Scientist: The target is protein translation factor SUI1 homolog 2, from rosids.

Target sequence: MSDLEVQVPTAFDPFADANAEDSGAGTKEYVHIRVQQRNGRKSLTTVQGLKKEYSYSKILKDLKKEFCCNGTVVQDSELGQVIQLQGDQRKNVSTFLVQAGLVKKDNIKIHGF

Starting minibinder: SEEEDALYDYLGEPYGEQGLSVPEYDRHLRELRRMYRAERSPALRRVIRKFIRNARRLRREAQ

Backbone model:
């Protein structure tokens, strides 16, 4: 399987979302959950801002098992590791992260609702 | 287990980055059901069954 995954013409860049809102504004680091709509009903969810000491591969593995979906960790030069998940997983991911104790609800920003 | 983890990765891989169309979900479900019938490990059968349930849900959402 190619890491580029099907050569989708745009926006494997989790930061190119035209509906992006308050990126980078506060001093407190938030976890940002975004969705990008592509090719009709297909979509991609990104998770940005998890603590650097966390194992992103382990978190991704748990998310894929919980949601039975595809996903990957991508590297961004400015924001570090970003988790990408197939589909619109915004509610599923936010619930999982809070219930797992990885992020407080108040520290999550869900974009594109 | 490592076998279960690998199966989750394998079964999710066809979804690509953004999921499938309805006809593609139908094809994936046919393959999942074939795998389920052939698989003898109870643990791996549970993984396949979970994927079947989730694929049916995802197919409904894709309509």
């Amino acid at each position: 399987m190619s890491d580029l995954e099907v050569q989708v013409p745009t926006a494997f860049d989790p930061f190119a979302d035209a509906n992006a809102e308050d990126s980078g504004a506060g001093t407190k680091e938030y976890v940002h959950i975004r969705v990008q709509q592509r090719n009709g009903r297909k979509s991609l969810t990104t998770v940005q801002g998890l603590k650097k000491e966390y194992s992103y591969s382990k978190i991704l593995k748990d998310l894929k098992k919980e949601f039975c979906c595809n996903g990957t960790v991508v590297q961004d030069s400015e924001l570090g590791q970003v988790i990408q998940l197939q589909g619109d997983q915004r509610k599923n991911v936010s619930t999982f992260l809070v219930q797992a104790g990885l992020v407080k609800k108040d520290n999550i920003k869900i974009h594109g609702f | 287990s490592e076998e279960e983890d690998a199966l989750y990765d394998y079964l999710g891989e066809p979804y690509g980055e953004q999921g499938l169309s309805v006809p593609e979900y139908d094809r994936h479900l046919r393959e999942l059901r074939r795998m389920y019938r052939a698989e003898r490990s109870p643990a791996l059968r549970r993984v396949i069954r979970k994927f079947i349930r989730n694929a049916r849900r995802l197919r409904r959402e894709a309509q």

Every structure and every effect on binding here is computed, not measured.

What does Tyr8Phe/Leu20Phe do in the first round?

Colleague: Binder Tyr8 rests against target Lys65, and binder Leu20 grazes target Lys42. Predicted affinity falls sharply, and no reliable binding arrangement emerges. The tyrosine hydroxyl may matter, or the ring at position 20 may fit poorly.

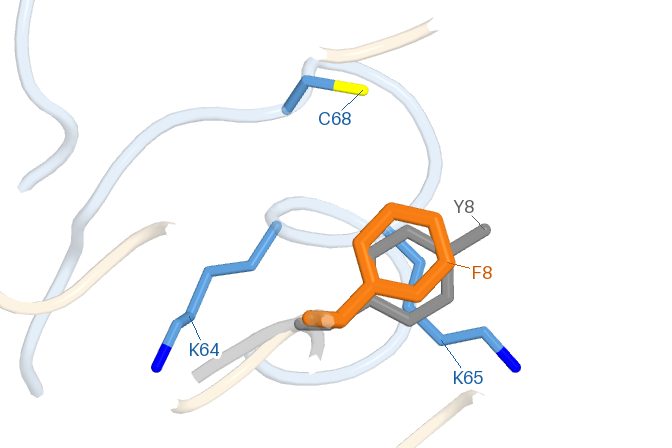
Tyr8Phe is shown with the old side chain gray, the new one orange, and target Lys64, Lys65 and Cys68 blue. Dashes in these pictures mark polar contacts in a single prediction; the text follows the consensus of the predictions, so the two can differ.

Scientist: What about Asp9Trp/Glu17Arg?

Colleague: Binder Asp9 forms a salt bridge with target Lys64, while binder Glu17 skims target residues including Gln86. The variant comes out far behind in the prediction, with no dependable placement. Removing two acids plausibly suits this lysine-rich site badly.

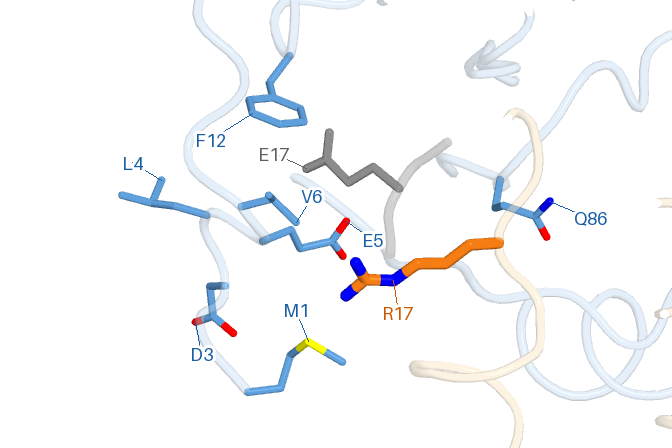
Glu17Arg is overlaid on the earlier pose, with target residues including Asp3, Glu5 and Gln86.

Scientist: And Asp9Gln/Lys50Arg?

Colleague: Besides that Asp9 bridge, this involves binder Lys50, which hydrogen-bonds to the target's Lys65 backbone and lies against its Cys68. Predicted binding is reduced. Arg50 bonds to the backbone of target Glu66 instead, Gln9 has no lasting partner, and binder Gln18 leaves target Arg38 and Lys42. The lost bridge may contribute.

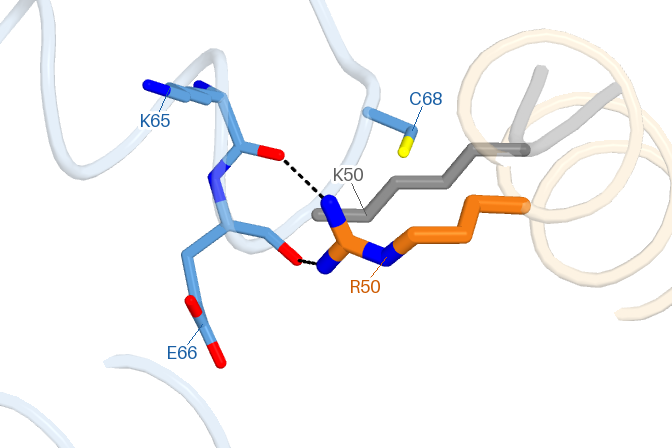
Lys50Arg appears with target Lys65, Glu66 and Cys68.

Scientist: How does Phe51Tyr/Arg57Pro fare?

Colleague: In the binder's third helix, Phe51 sits against target Cys68 and Arg57 brushes target Phe67. Predicted affinity falls steeply, leaving the complex uncertain. Proline may break the helix, and the added hydroxyl may be unwelcome too.

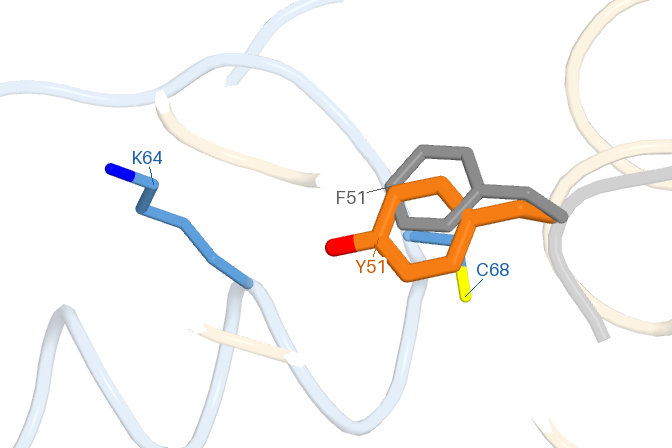
Phe51Tyr is drawn with target Lys64 and Cys68.

Scientist: What happens with Tyr15Lys/Tyr25Phe?

Colleague: Tyr15, in the binder's first helix, contacts target Cys69 and Gln86; Tyr25, in its second, just reaches that glutamine. The pair comes out behind in the prediction. Lys15 finds no steady partner, and the binder shifts, gaining backbone hydrogen bonds but losing others of its contacts, including the bridge to target Lys64. That seems an unfavorable trade.

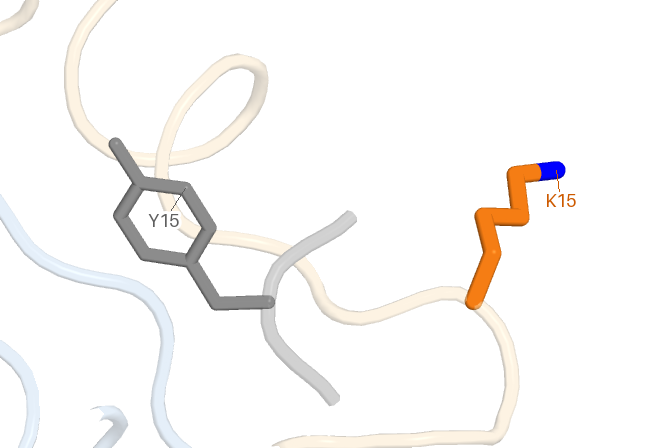
Tyr15Lys is shown with the old binder overlaid on the new pose.

Scientist: And Phe51Trp alone?

Colleague: This replaces the ring lying on target Cys68. Predicted binding is greatly reduced, with no trustworthy docking. Since the tyrosine variant also suffers, the space here may accept little beyond a plain phenyl ring.

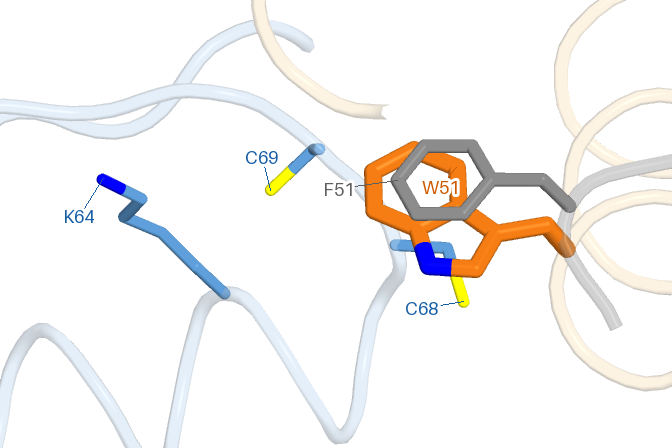
Phe51Trp appears beside target Lys64, Cys68 and Cys69.

Scientist: What does Asp5Trp/Ala62Asp give?

Colleague: Binder Asp5 leans on target Lys61 and pairs with target Lys65; binder Ala62 lightly meets target Arg41. Predicted affinity falls a long way, and the binder's position is unresolved. Losing an acid beside two lysines is a plausible cause, though neither change is isolated.

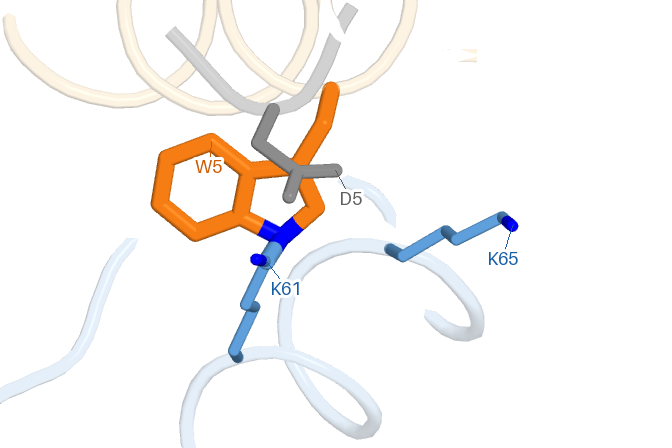
Asp5Trp is shown with target Lys61 and Lys65.

Scientist: How about Glu13Asp/Glu17Ser?

Colleague: Both binder glutamates make only glancing contacts, Glu13 with target Asn70 and Glu17 around target Gln86. The variant lands far behind in the prediction and has no convincing placement. Such faint contacts don't explain it.

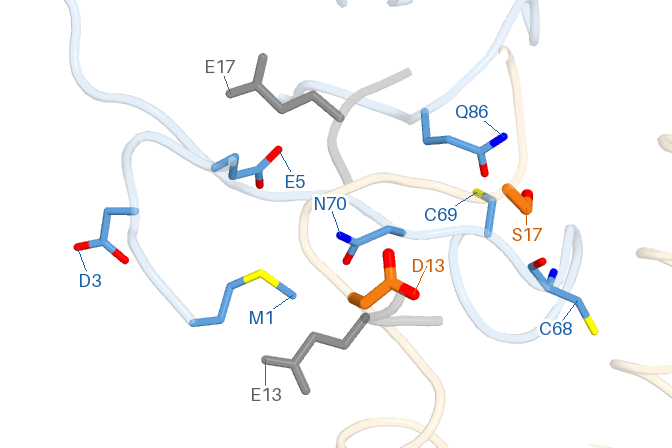
Glu13Asp/Glu17Ser is overlaid on the earlier pose, with target residues including Cys69, Asn70 and Gln86.

Scientist: What comes of Glu2Asp/Gln18Asp?

Colleague: Binder Glu2 has no regular target contact, and Gln18, in a binder loop, lies against target Arg38 and Lys42. Predicted affinity rises, and this replaces the starting design as the incumbent. Asp18 keeps both contacts, and neighboring Glu17 gains a salt bridge to target Arg38. Extra negative charge probably suits this basic patch, although Asp2 could contribute.

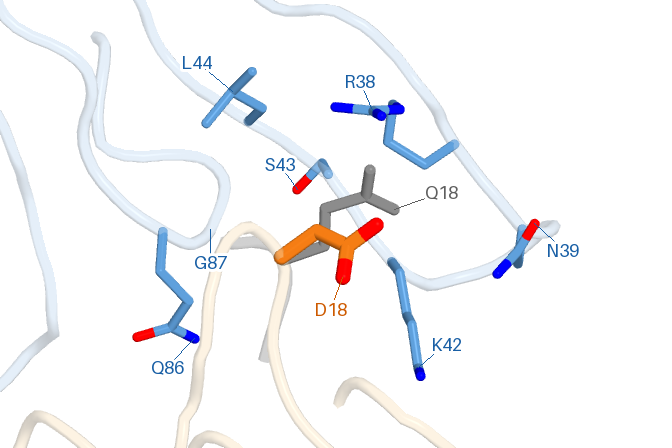
Gln18Asp appears among target residues including Arg38, Lys42, Ser43 and Gly87.

Scientist: And Ser21Pro on that incumbent?

Colleague: Ser21, in the same loop, only grazes target Lys42. Predicted binding is much reduced, and no clear complex forms in the model. Proline restricts the backbone and removes its amide hydrogen, which may distort the loop.

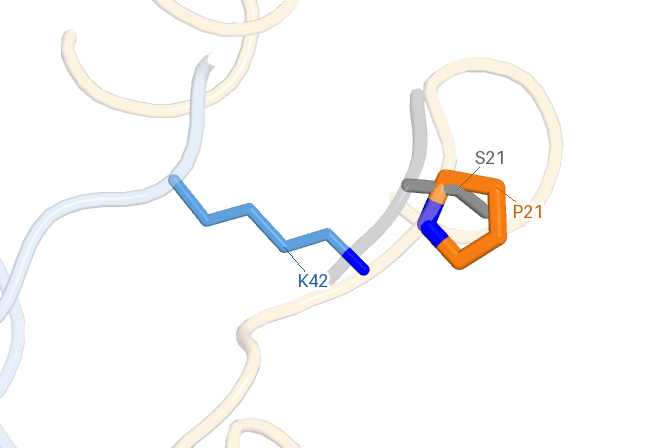
Ser21Pro is drawn with target Lys42.

Scientist: What about Asp18Ser/Lys50Arg?

Colleague: Binder Asp18 contacts target Arg38 and Lys42, and binder Lys50 meets target Lys65 and Cys68. Predicted binding is essentially unchanged, so the incumbent stays. Ser18 makes only light contacts, while Arg50 bonds to the backbones of target Lys65 and Glu66. Elsewhere in the binder, Glu17 gains contact with target Lys42, and Tyr15 and Gly16 lose theirs. Gains and losses may cancel.

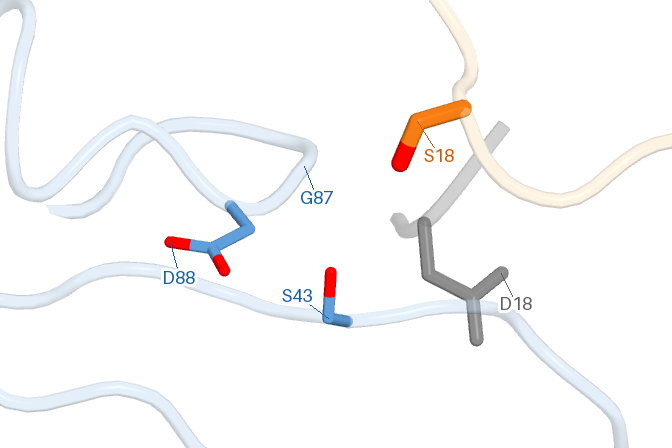
Asp18Ser is shown with target Ser43, Gly87 and Asp88, the old binder overlaid on the new pose.

Scientist: How does Glu17His/Asp18Glu do?

Colleague: Both binder residues engage target Arg38, Glu17 by a salt bridge, and Asp18 also meets target Lys42. Predicted affinity falls heavily, with no credible pose. The lost charge or the longer acid at position 18 could be responsible.

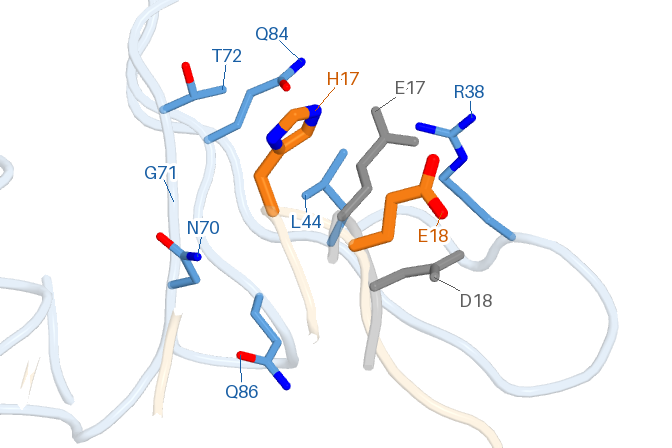
Glu17His/Asp18Glu appears with target residues including Arg38, Asn70 and Gln86.

Scientist: And Glu17Gly/Gln63Ala?

Colleague: Glu17 holds that same bridge, and the binder's terminal Gln63 makes a backbone hydrogen bond to target Arg41. This pair comes out ahead in the prediction and becomes the incumbent. Gly17 merely brushes target Gln86, and Ala63 has no stable contact. The binder shifts, giving up its Tyr15 and Gly16 contacts, while its Asp18 gains a hydrogen bond to the backbone of target Ser43 and settles against target Gly87. Glycine's flexibility may let the loop seat the aspartate better, but the two changes aren't separated.

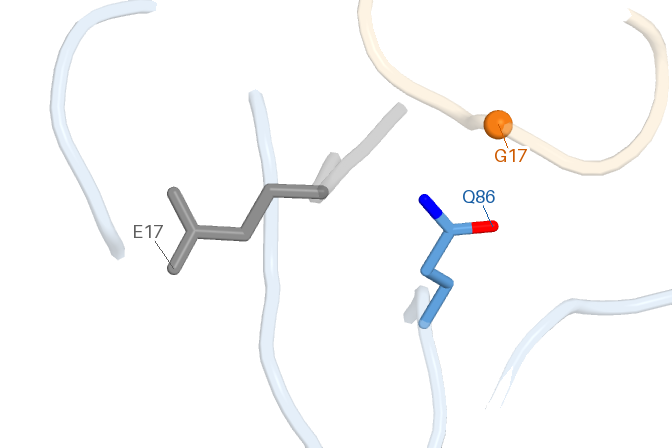
Glu17Gly is shown with target Gln86, the old binder overlaid on the new pose.

Scientist: What does Gly12Trp/Gly19Met do?

Colleague: Gly12, in the binder's first helix, skims target Asn70 and Gln86; Gly19, in its loop, skims target Arg41 and Lys42. Predicted binding is severely reduced, and the docking becomes unreliable. These spots may lack room for large side chains.

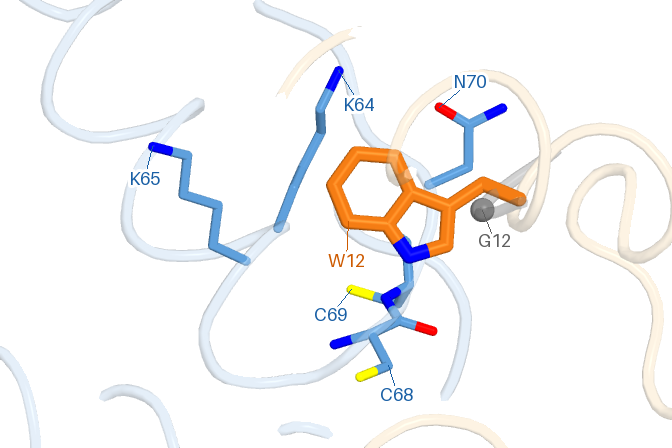
Gly12Trp is overlaid on the earlier pose, with target residues including Lys64, Cys68 and Asn70.

Scientist: How about Gly17Asp/Asn54Arg?

Colleague: Binder Gly17 lightly meets target Gln86, and Asn54, in the third helix, rests on target Cys68. The variant comes out well behind in the prediction, without a settled pose. Arginine might crowd the cysteine, or aspartate might cost the loop its freedom.

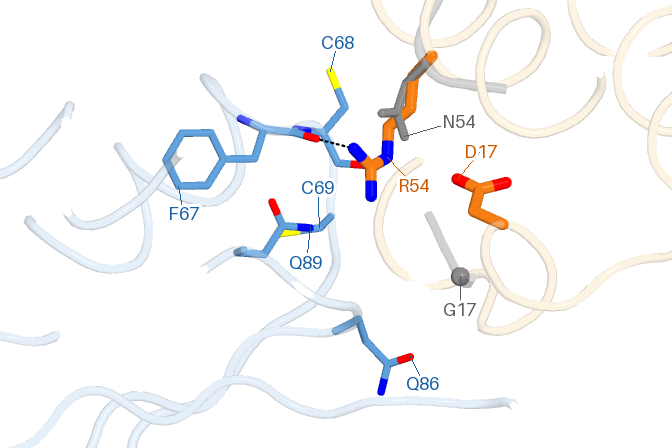
Gly17Asp/Asn54Arg appears with target residues including Phe67, Cys68 and Gln86.

Scientist: And Pro14Arg?

Colleague: Pro14, in the binder's first helix, has no consistent target contact. Predicted binding is improved, making this the incumbent. Arg14 has no steady partner either, so contacts don't explain the gain. Removing proline may steady the helix.

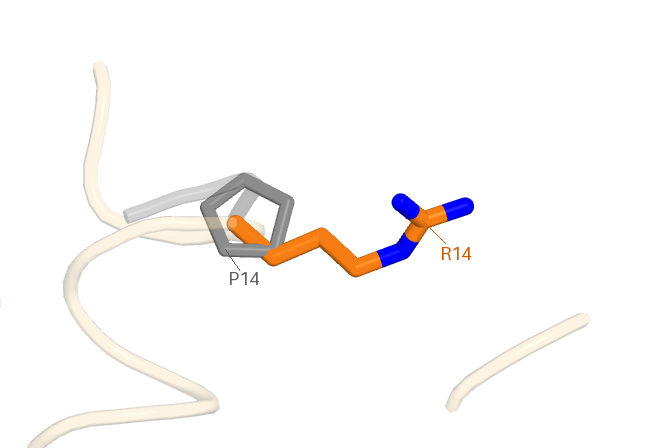
Pro14Arg is shown with no target residue near enough to draw.

Scientist: Which design is best overall?

Colleague: The one carrying Glu2Asp/Pro14Arg/Glu17Gly/Gln18Asp/Gln63Ala. It comes out far ahead of the start in the prediction, with a confidently modelled interface.

Final sequence: SDEEDALYDYLGERYGGDGLSVPEYDRHLRELRRMYRAERSPALRRVIRKFIRNARRLRREAA

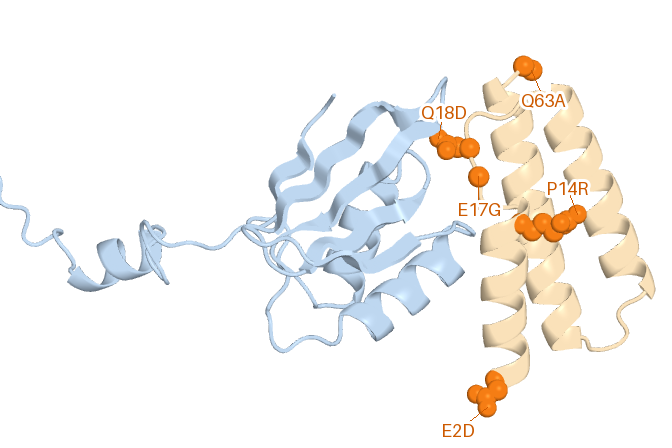
The whole final complex shows the target pale blue, the binder pale orange, and side chains that differ from the start as orange spheres.

Scientist: So what does this target want from a binder?

Colleague: The predictions favor short acids facing its lysines: binder Asp5 pairs with target Lys61 and Lys65, and binder Asp9 with target Lys64. In the loop, binder Asp18 lies against target Lys42 and Gly87 and bonds to the backbone of target Ser43. They also favor close packing, with binder Tyr8 on target Lys65, and binder Lys50, Phe51 and Asn54 around target Cys68. Position 50 supplies a long basic side chain that reaches the target's backbone. The favored design supports these contacts with glycine at 17 and arginine rather than proline at 14.

The clearest things to avoid in the binder are tryptophan at 51 and proline at 21, each of which sharply lowers predicted affinity alone. Removing the acids at 5 or 9, adding bulk at 12, 19 or 54, and putting proline in the third helix also look unfavorable, though that evidence comes only from paired changes.